A nanobody against CutA

The surface this nanobody covers on CutA, a divalent-cation tolerance protein from Thermomonosporaceae, takes in neighbouring strands, the end of a helix and the loop that follows it. It is rich in acidic side chains, with aromatic rings set among them. However plausible they look, the structures and binding effects described here are computed predictions, not measurements.

Target sequence: MTDYLQVSTTVDSRDAGMALIRSAVEARLAASGQVFGPAGSVFRHLDELGTGEEWQVFLRTTSDRYSELEKHLVDEHPWDNPEVTYTVIDGGSARYLEWLRRETTS

Starting nanobody: DVQLVESGGGVVQPGGSLRLSCVASGYTFGLLVYGWYRQAPGKEREKVAHIKTDGSTYYADSAKGRFTISRDESKNTVYLQMNSLRPEDTAAYYCRADLSVGPIHYWGQGTLVTVSS

Co-folded model of the target and the binder:
Amino acid sequence: MTDYLQVSTTVDSRDAGMALIRSAVEARLAASGQVFGPAGSVFRHLDELGTGEEWQVFLRTTSDRYSELEKHLVDEHPWDNPEVTYTVIDGGSARYLEWLRRETTS
Amino acid sequence: DVQLVESGGGVVQPGGSLRLSCVASGYTFGLLVYGWYRQAPGKEREKVAHIKTDGSTYYADSAKGRFTISRDESKNTVYLQMNSLRPEDTAAYYCRADLSVGPIHYWGQGTLVTVSS
């Protein structure tokens, strides 16, 4: 059974987000993606509180491609331990989901 | 406070080589991700390569096979070895350091590379 996934990562510029999306779509690891931001962020690193601006990246893919997409995103991402998480898309219009699957088949 | 100082830029003929250096100070060297970026006249700044804390590397397609990023922790220095240089590699090259998990980063002032025929 193939699940449809929305994958999330964050970057520190719009151009970095667009680059991740472009490379993933070109490799057929995702069918599409979007960059949202800037967003304010608060995080903890090495027992210190950090703040900054982030851009949220969403990508759409299938469960069959997720492991390769995750590796792709982590490898290209400038951070050592970037967010790469997903949620399952429980449903959608059949024609859209068929397109999503077709564009992520290698 | 992290400080990054690049050197090694210059003018070189096509097909030539240069090695850029970036000396880092103000933080534990091995806890940051280091990268090289470049900005050609009239273009957006773009990533060339990075090296992560575990030593793993990434190269942009324009750099694969020609450029090598490396580091020497004993000298707090990151290198970019650039071989087979082309006129389109002409740019200001910037060293960048990133925290391992968040949107905090530091830039150097840049070093100019000119590849002229």

Numbering is sequential along each chain and follows no antibody scheme. At the outset, the binder's CDR3 lies across target F43, H45 and W79, while CDR2 meets the target from V74 to D80. Each mutant is made from, and compared with, the best design so far, called the parent. All swaps are in the binder.

1. Binding is evaluated for L31->R, which is predicted to help. In CDR1, the leucine only grazes target L46, whereas the longer arginine rests against it, and binder L99 picks up a contact with target F43. A positive charge may also suit this acidic stretch. The mutant becomes the parent.

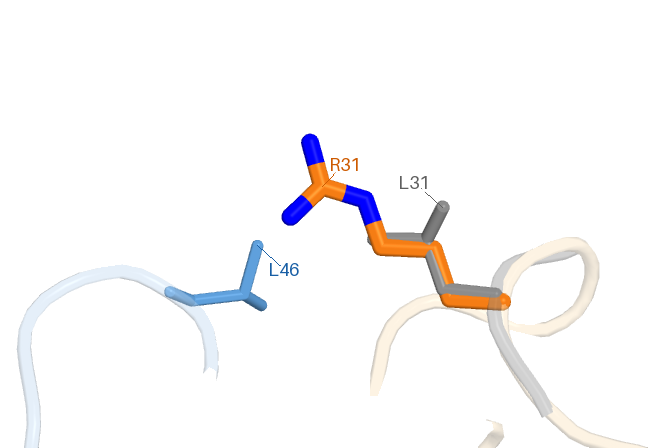
L31->R beside target L46, with the old side chain in gray, the new one in orange and the target in blue. Dashes in these pictures mark polar contacts in a single prediction; the text follows the consensus of the predictions, so the two can differ.

2. There is reason to expect that Y27->P, R96->L and P103->L together make binding much weaker. In the parent, Y27 in CDR1 brushes target L46, while in CDR3, R96 forms a salt bridge with target D12 and P103 nestles among target residues including F43 and W79. The mutant cannot be placed reliably, so its contacts are unknown, although leucine clearly cannot supply that salt bridge. The parent stays.

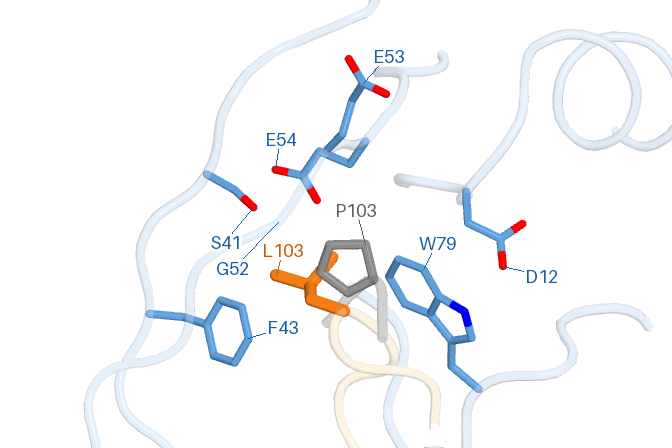
P103->L, shown with target residues including F43, E54 and W79.

3. Per the model, combining R96->K, L99->F and I104->T in CDR3 probably enhances recognition of the target. Lysine keeps the salt bridge to target D12, and phenylalanine keeps the contacts with target F43 and H45. Threonine trades packing against target F43 for a hydrogen bond to the backbone of target T51. Binder Y27 also gains hydrogen bonds to target H45 and E48. This mutant alone cannot apportion the credit, and all three swaps go forward.

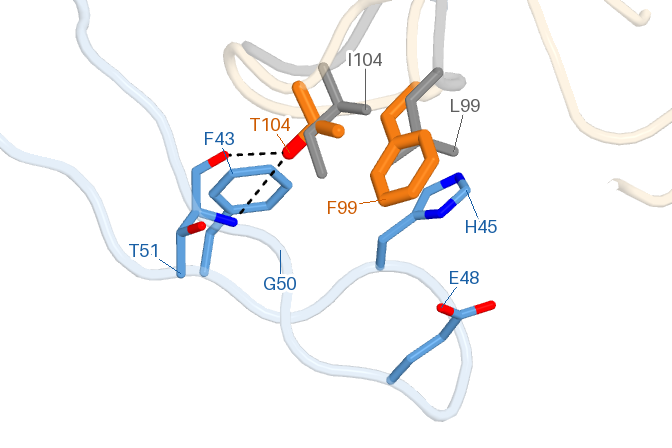
L99->F and I104->T, with target F43, H45, E48, G50 and T51.

4. As a result of the reversal K96->R, much of the predicted affinity is lost. Both side chains pair with target D12, so the salt bridge alone does not explain the difference. Binder V33 loses touch with target P78 and W79, which suggests that the bulkier arginine shifts how the binder sits. Lysine is retained.

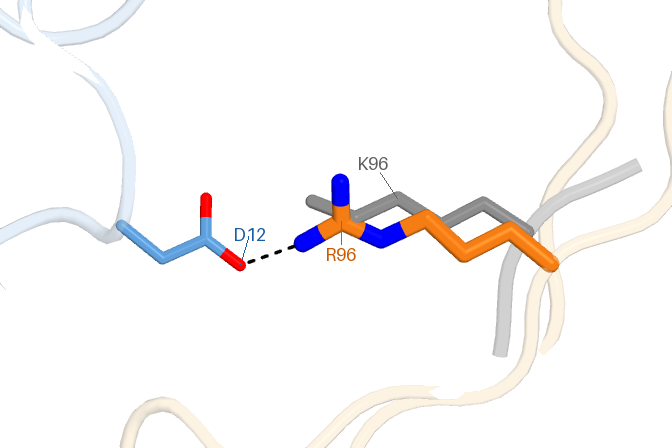
K96->R, with target D12.

5. As for V101->N, the nanobody ends up binding better in the prediction. Valine at this CDR3 position leans on target H45. Asparagine instead lies against target F43 and N81 and hydrogen-bonds to the backbone of target R44. That bond, which a valine side chain cannot make, is a likely source of the gain. This is the new parent.

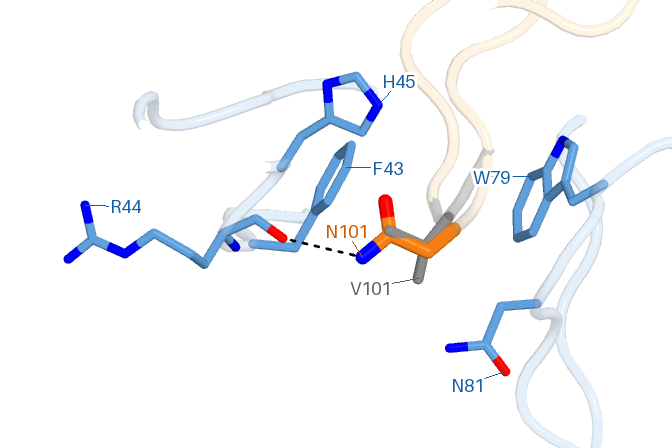
V101->N among target F43, R44, H45, W79 and N81.

6. Binding is evaluated for S100->V with G102->S, a CDR3 pair predicted to hurt it badly. Valine preserves the main-chain hydrogen bonds to target D80 and N81 but lacks the hydroxyl that bonds to target H45. The new serine presses on target F43, which glycine only skims, and binder Y27 loses its hydrogen bonds to the target. Either the missing hydroxyl or crowding in the loop could be responsible. Neither swap is kept.

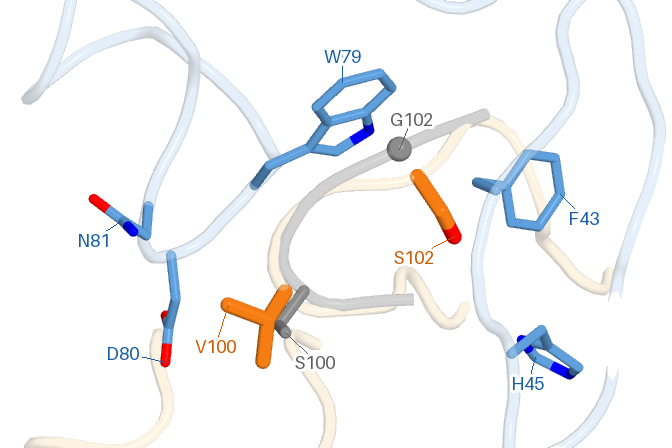
S100->V and G102->S, with target F43, H45, W79, D80 and N81.

7. There is reason to expect far weaker binding from V33->I with Y58->E. In CDR1, the contacts of position 33 slide from target P78 and W79 to W79 and D80. In CDR2, tyrosine rests on target E76, whereas glutamate finds no stable partner, perhaps because the helix end is itself acidic. Binder K47 and K52 also lose their bonds to the target backbone at E76 and V74, respectively. The parent is unchanged.

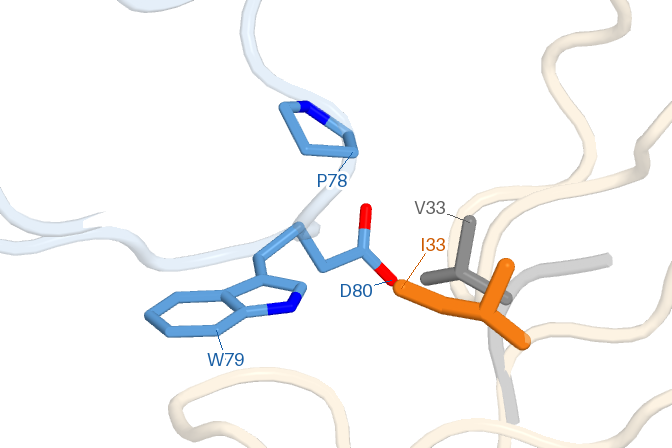
V33->I, with target P78, W79 and D80.

8. Per the model, V33->Y probably leaves recognition of the target intact. Tyrosine contacts target D80 in place of P78 and W79. Among other adjustments, the backbone of binder R31 gains a hydrogen bond to target H45 as binder Y27 loses one, so gains and losses may cancel. The position seems to tolerate a large ring, but the parent keeps valine.

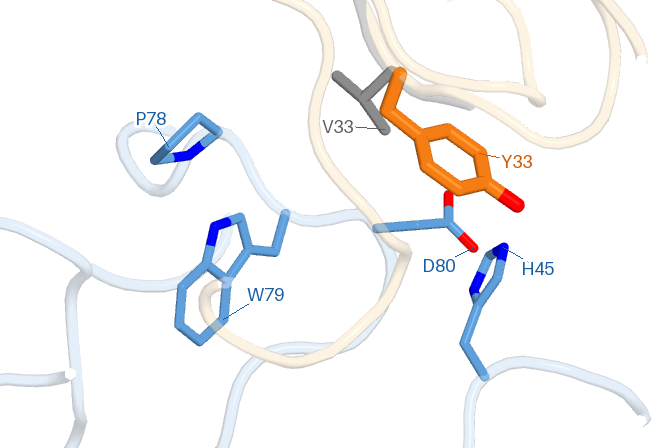
V33->Y, with target H45, P78, W79 and D80.

9. As a result of D98->Y, affinity is predicted to fall. This CDR3 aspartate touches target W79 and sits near the like charge of target D12. Tyrosine removes that apparent repulsion and reaches both P78 and W79 on the target. The contacts look favorable and offer no clear explanation, although binder V33 does lose its hold on target W79. Aspartate stays.

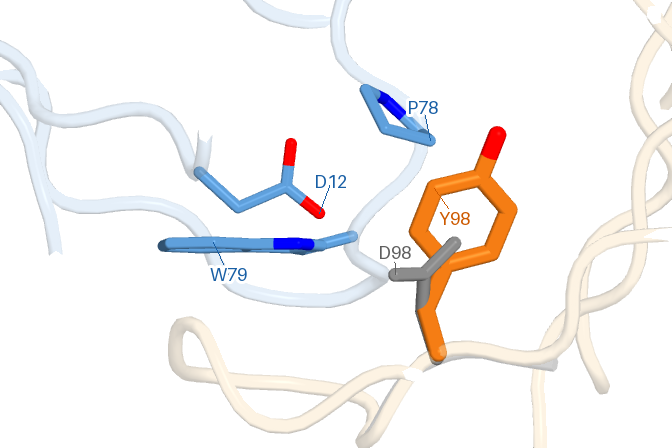
D98->Y, with target D12, P78 and W79.

10. As for F99->Q with N101->I, the modelled nanobody ends up binding worse. Glutamine hardly reaches target F43 and H45, where the phenyl ring sits in the parent. Isoleucine contacts target H45 and N81 but gives up the bond to the backbone of target R44, and binder Y27 again loses its hydrogen bonds. Either swap could carry the cost, and both are dropped.

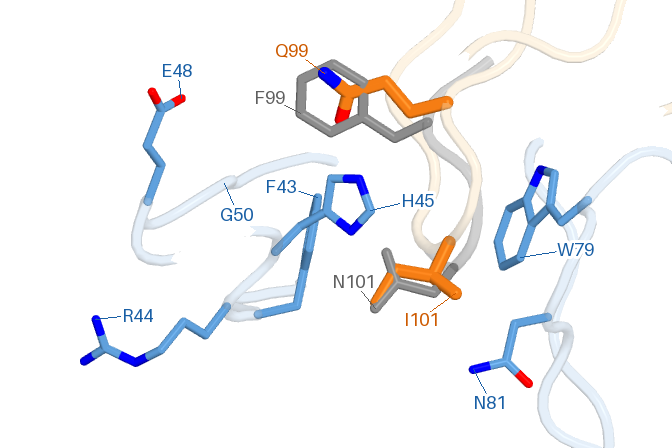
F99->Q and N101->I, with target residues including F43, R44, H45 and N81.

11. Binding is evaluated for P103->S, which is computed to hurt it. Proline fits against target D12, S41, F43, G52, E53, E54 and W79. Serine adds a hydrogen bond to target S41 but lets go of target D12, F43 and E53. The ring's broad fit, and perhaps its rigidity, appear to be worth more than the new bond, and proline remains.

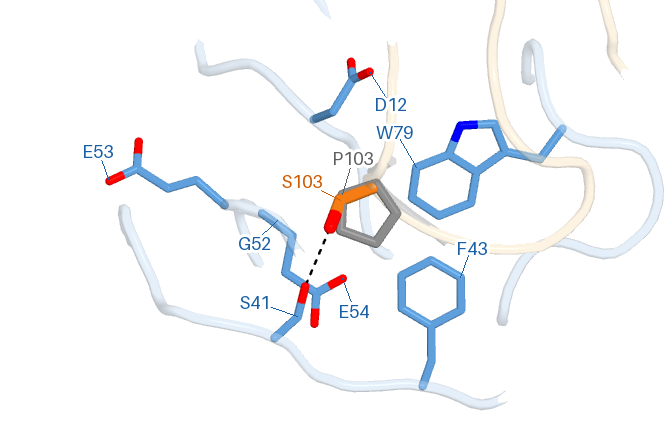
P103->S amid target residues including S41, F43, E53 and W79.

12. There is reason to expect that F99->L, S100->A and T104->L together weaken binding greatly. Each removes something: position 99 no longer lies against target F43, position 100 loses its bond to target H45, and position 104 loses its bond to the backbone of target T51. Binder Y27 sheds contacts too. These effects cannot be separated here, and the parent stands.

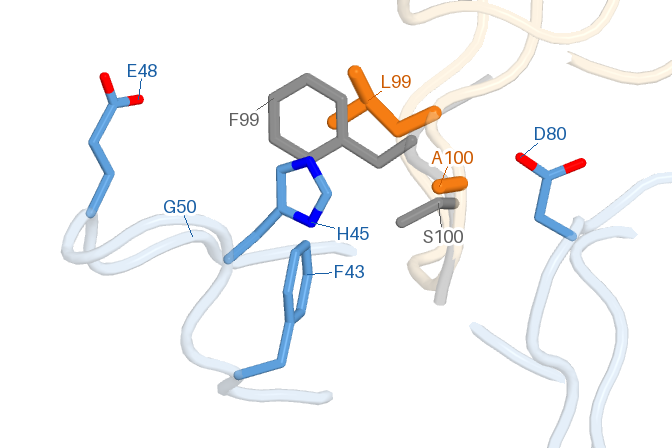
F99->L and S100->A, with target F43, H45, E48, G50 and D80.

13. Per the model, the reversal T104->I probably impairs recognition severely. Isoleucine returns to target F43 at the expense of the hydrogen bond to the backbone of target T51. Further away, binder Y27 parts from target H45, and binder H50 from target P78. Hydrophobic contact seems a poor substitute for the polar bond, and threonine is kept.

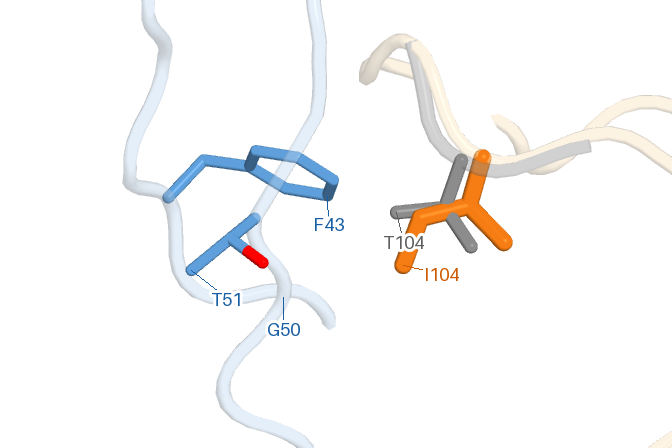
T104->I, with target F43, G50 and T51.

14. As a result of Y58->E on its own, predicted affinity drops sharply. A ring lying against target E76 gives way to a carboxylate close to that same acidic residue, so repulsion and lost packing are the likely causes. This swap could therefore account for the result in mutant 7 without any contribution from V33->I. It is not adopted.

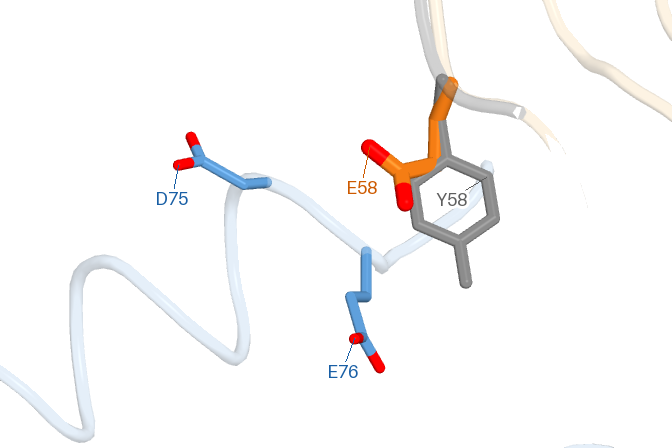
Y58->E, with target D75 and E76.

15. As for T104->V, the nanobody is predicted to end up binding far worse. Valine is nearly the same shape as threonine, with a methyl in place of the hydroxyl. Like isoleucine, it settles on target F43 and makes no bond to target T51. Together the two mutants point to the hydroxyl as the important feature, and the parent retains it.

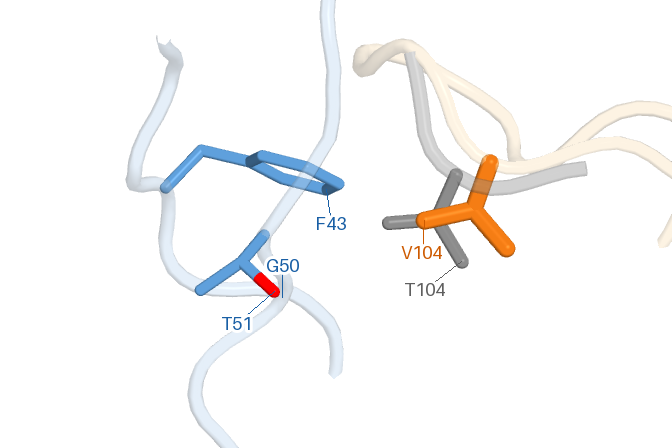
T104->V, with target F43, G50 and T51.

16. Binding is evaluated for Y27->T with Y58->N, a pair predicted to help. Threonine has no lasting contact with the target, giving up the tyrosine's bonds to target H45 and E48. Asparagine stays against target E76, extends to target D75 and hydrogen-bonds to its backbone. A neutral amide plausibly suits this helix end where glutamate does not, though neither swap is tested alone. Both are kept.

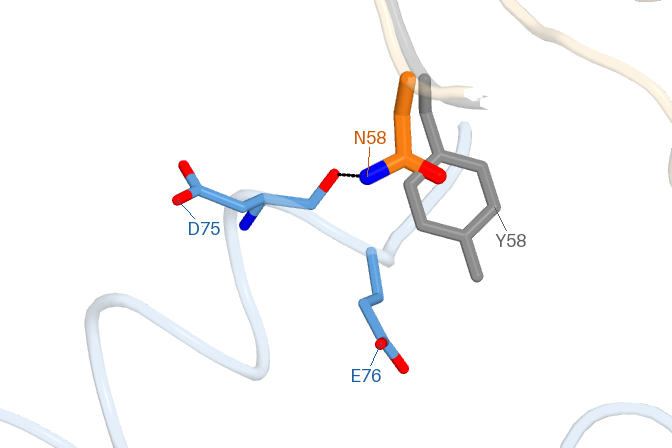
Y58->N, with target D75 and E76.

Mutant 16 is the best design overall and is predicted to bind far better than the starting nanobody. It carries Y27->T, L31->R, Y58->N, R96->K, L99->F, V101->N and I104->T.

Final sequence: DVQLVESGGGVVQPGGSLRLSCVASGTTFGRLVYGWYRQAPGKEREKVAHIKTDGSTNYADSAKGRFTISRDESKNTVYLQMNSLRPEDTAAYYCKADFSNGPTHYWGQGTLVTVSS

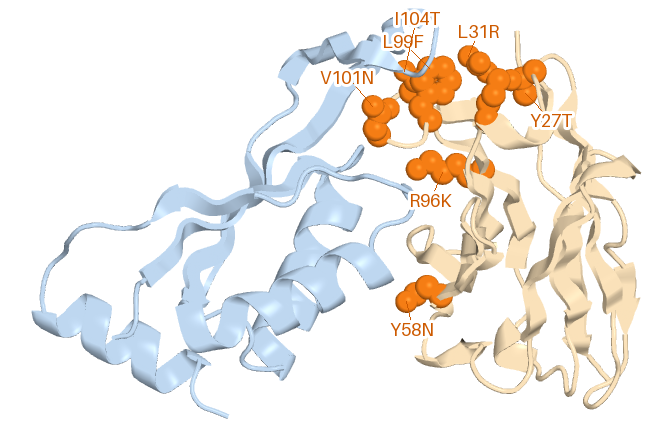
The final complex, with the target in pale blue, the binder in pale orange and the side chains that differ from the start as orange spheres.

The predictions favor a binder whose CDR3 combines close-fitting rings with well-placed polar groups. Single swaps support lysine over arginine at 96, opposite target D12, along with asparagine at 101 and threonine at 104 to bond with the target backbone. They also support proline at 103, against target F43 and W79, and aspartate over tyrosine at 98. Binder F99, S100 and G102 look worth keeping, though the evidence comes only from combined swaps.

Around that core, the predictions favor arginine at binder position 31, which in the final model rests on target L46 and forms salt bridges with target D47 and E48. Position 58 does well with an uncharged side chain such as asparagine or tyrosine. Binder K47, H50, K52 and T53 hydrogen-bond along the target's helix end and loop but are never varied, while positions 27 and 33 appear more forgiving. The changes to avoid are a negative charge at 58, a purely hydrophobic side chain at 104 and the loss of the proline ring at 103.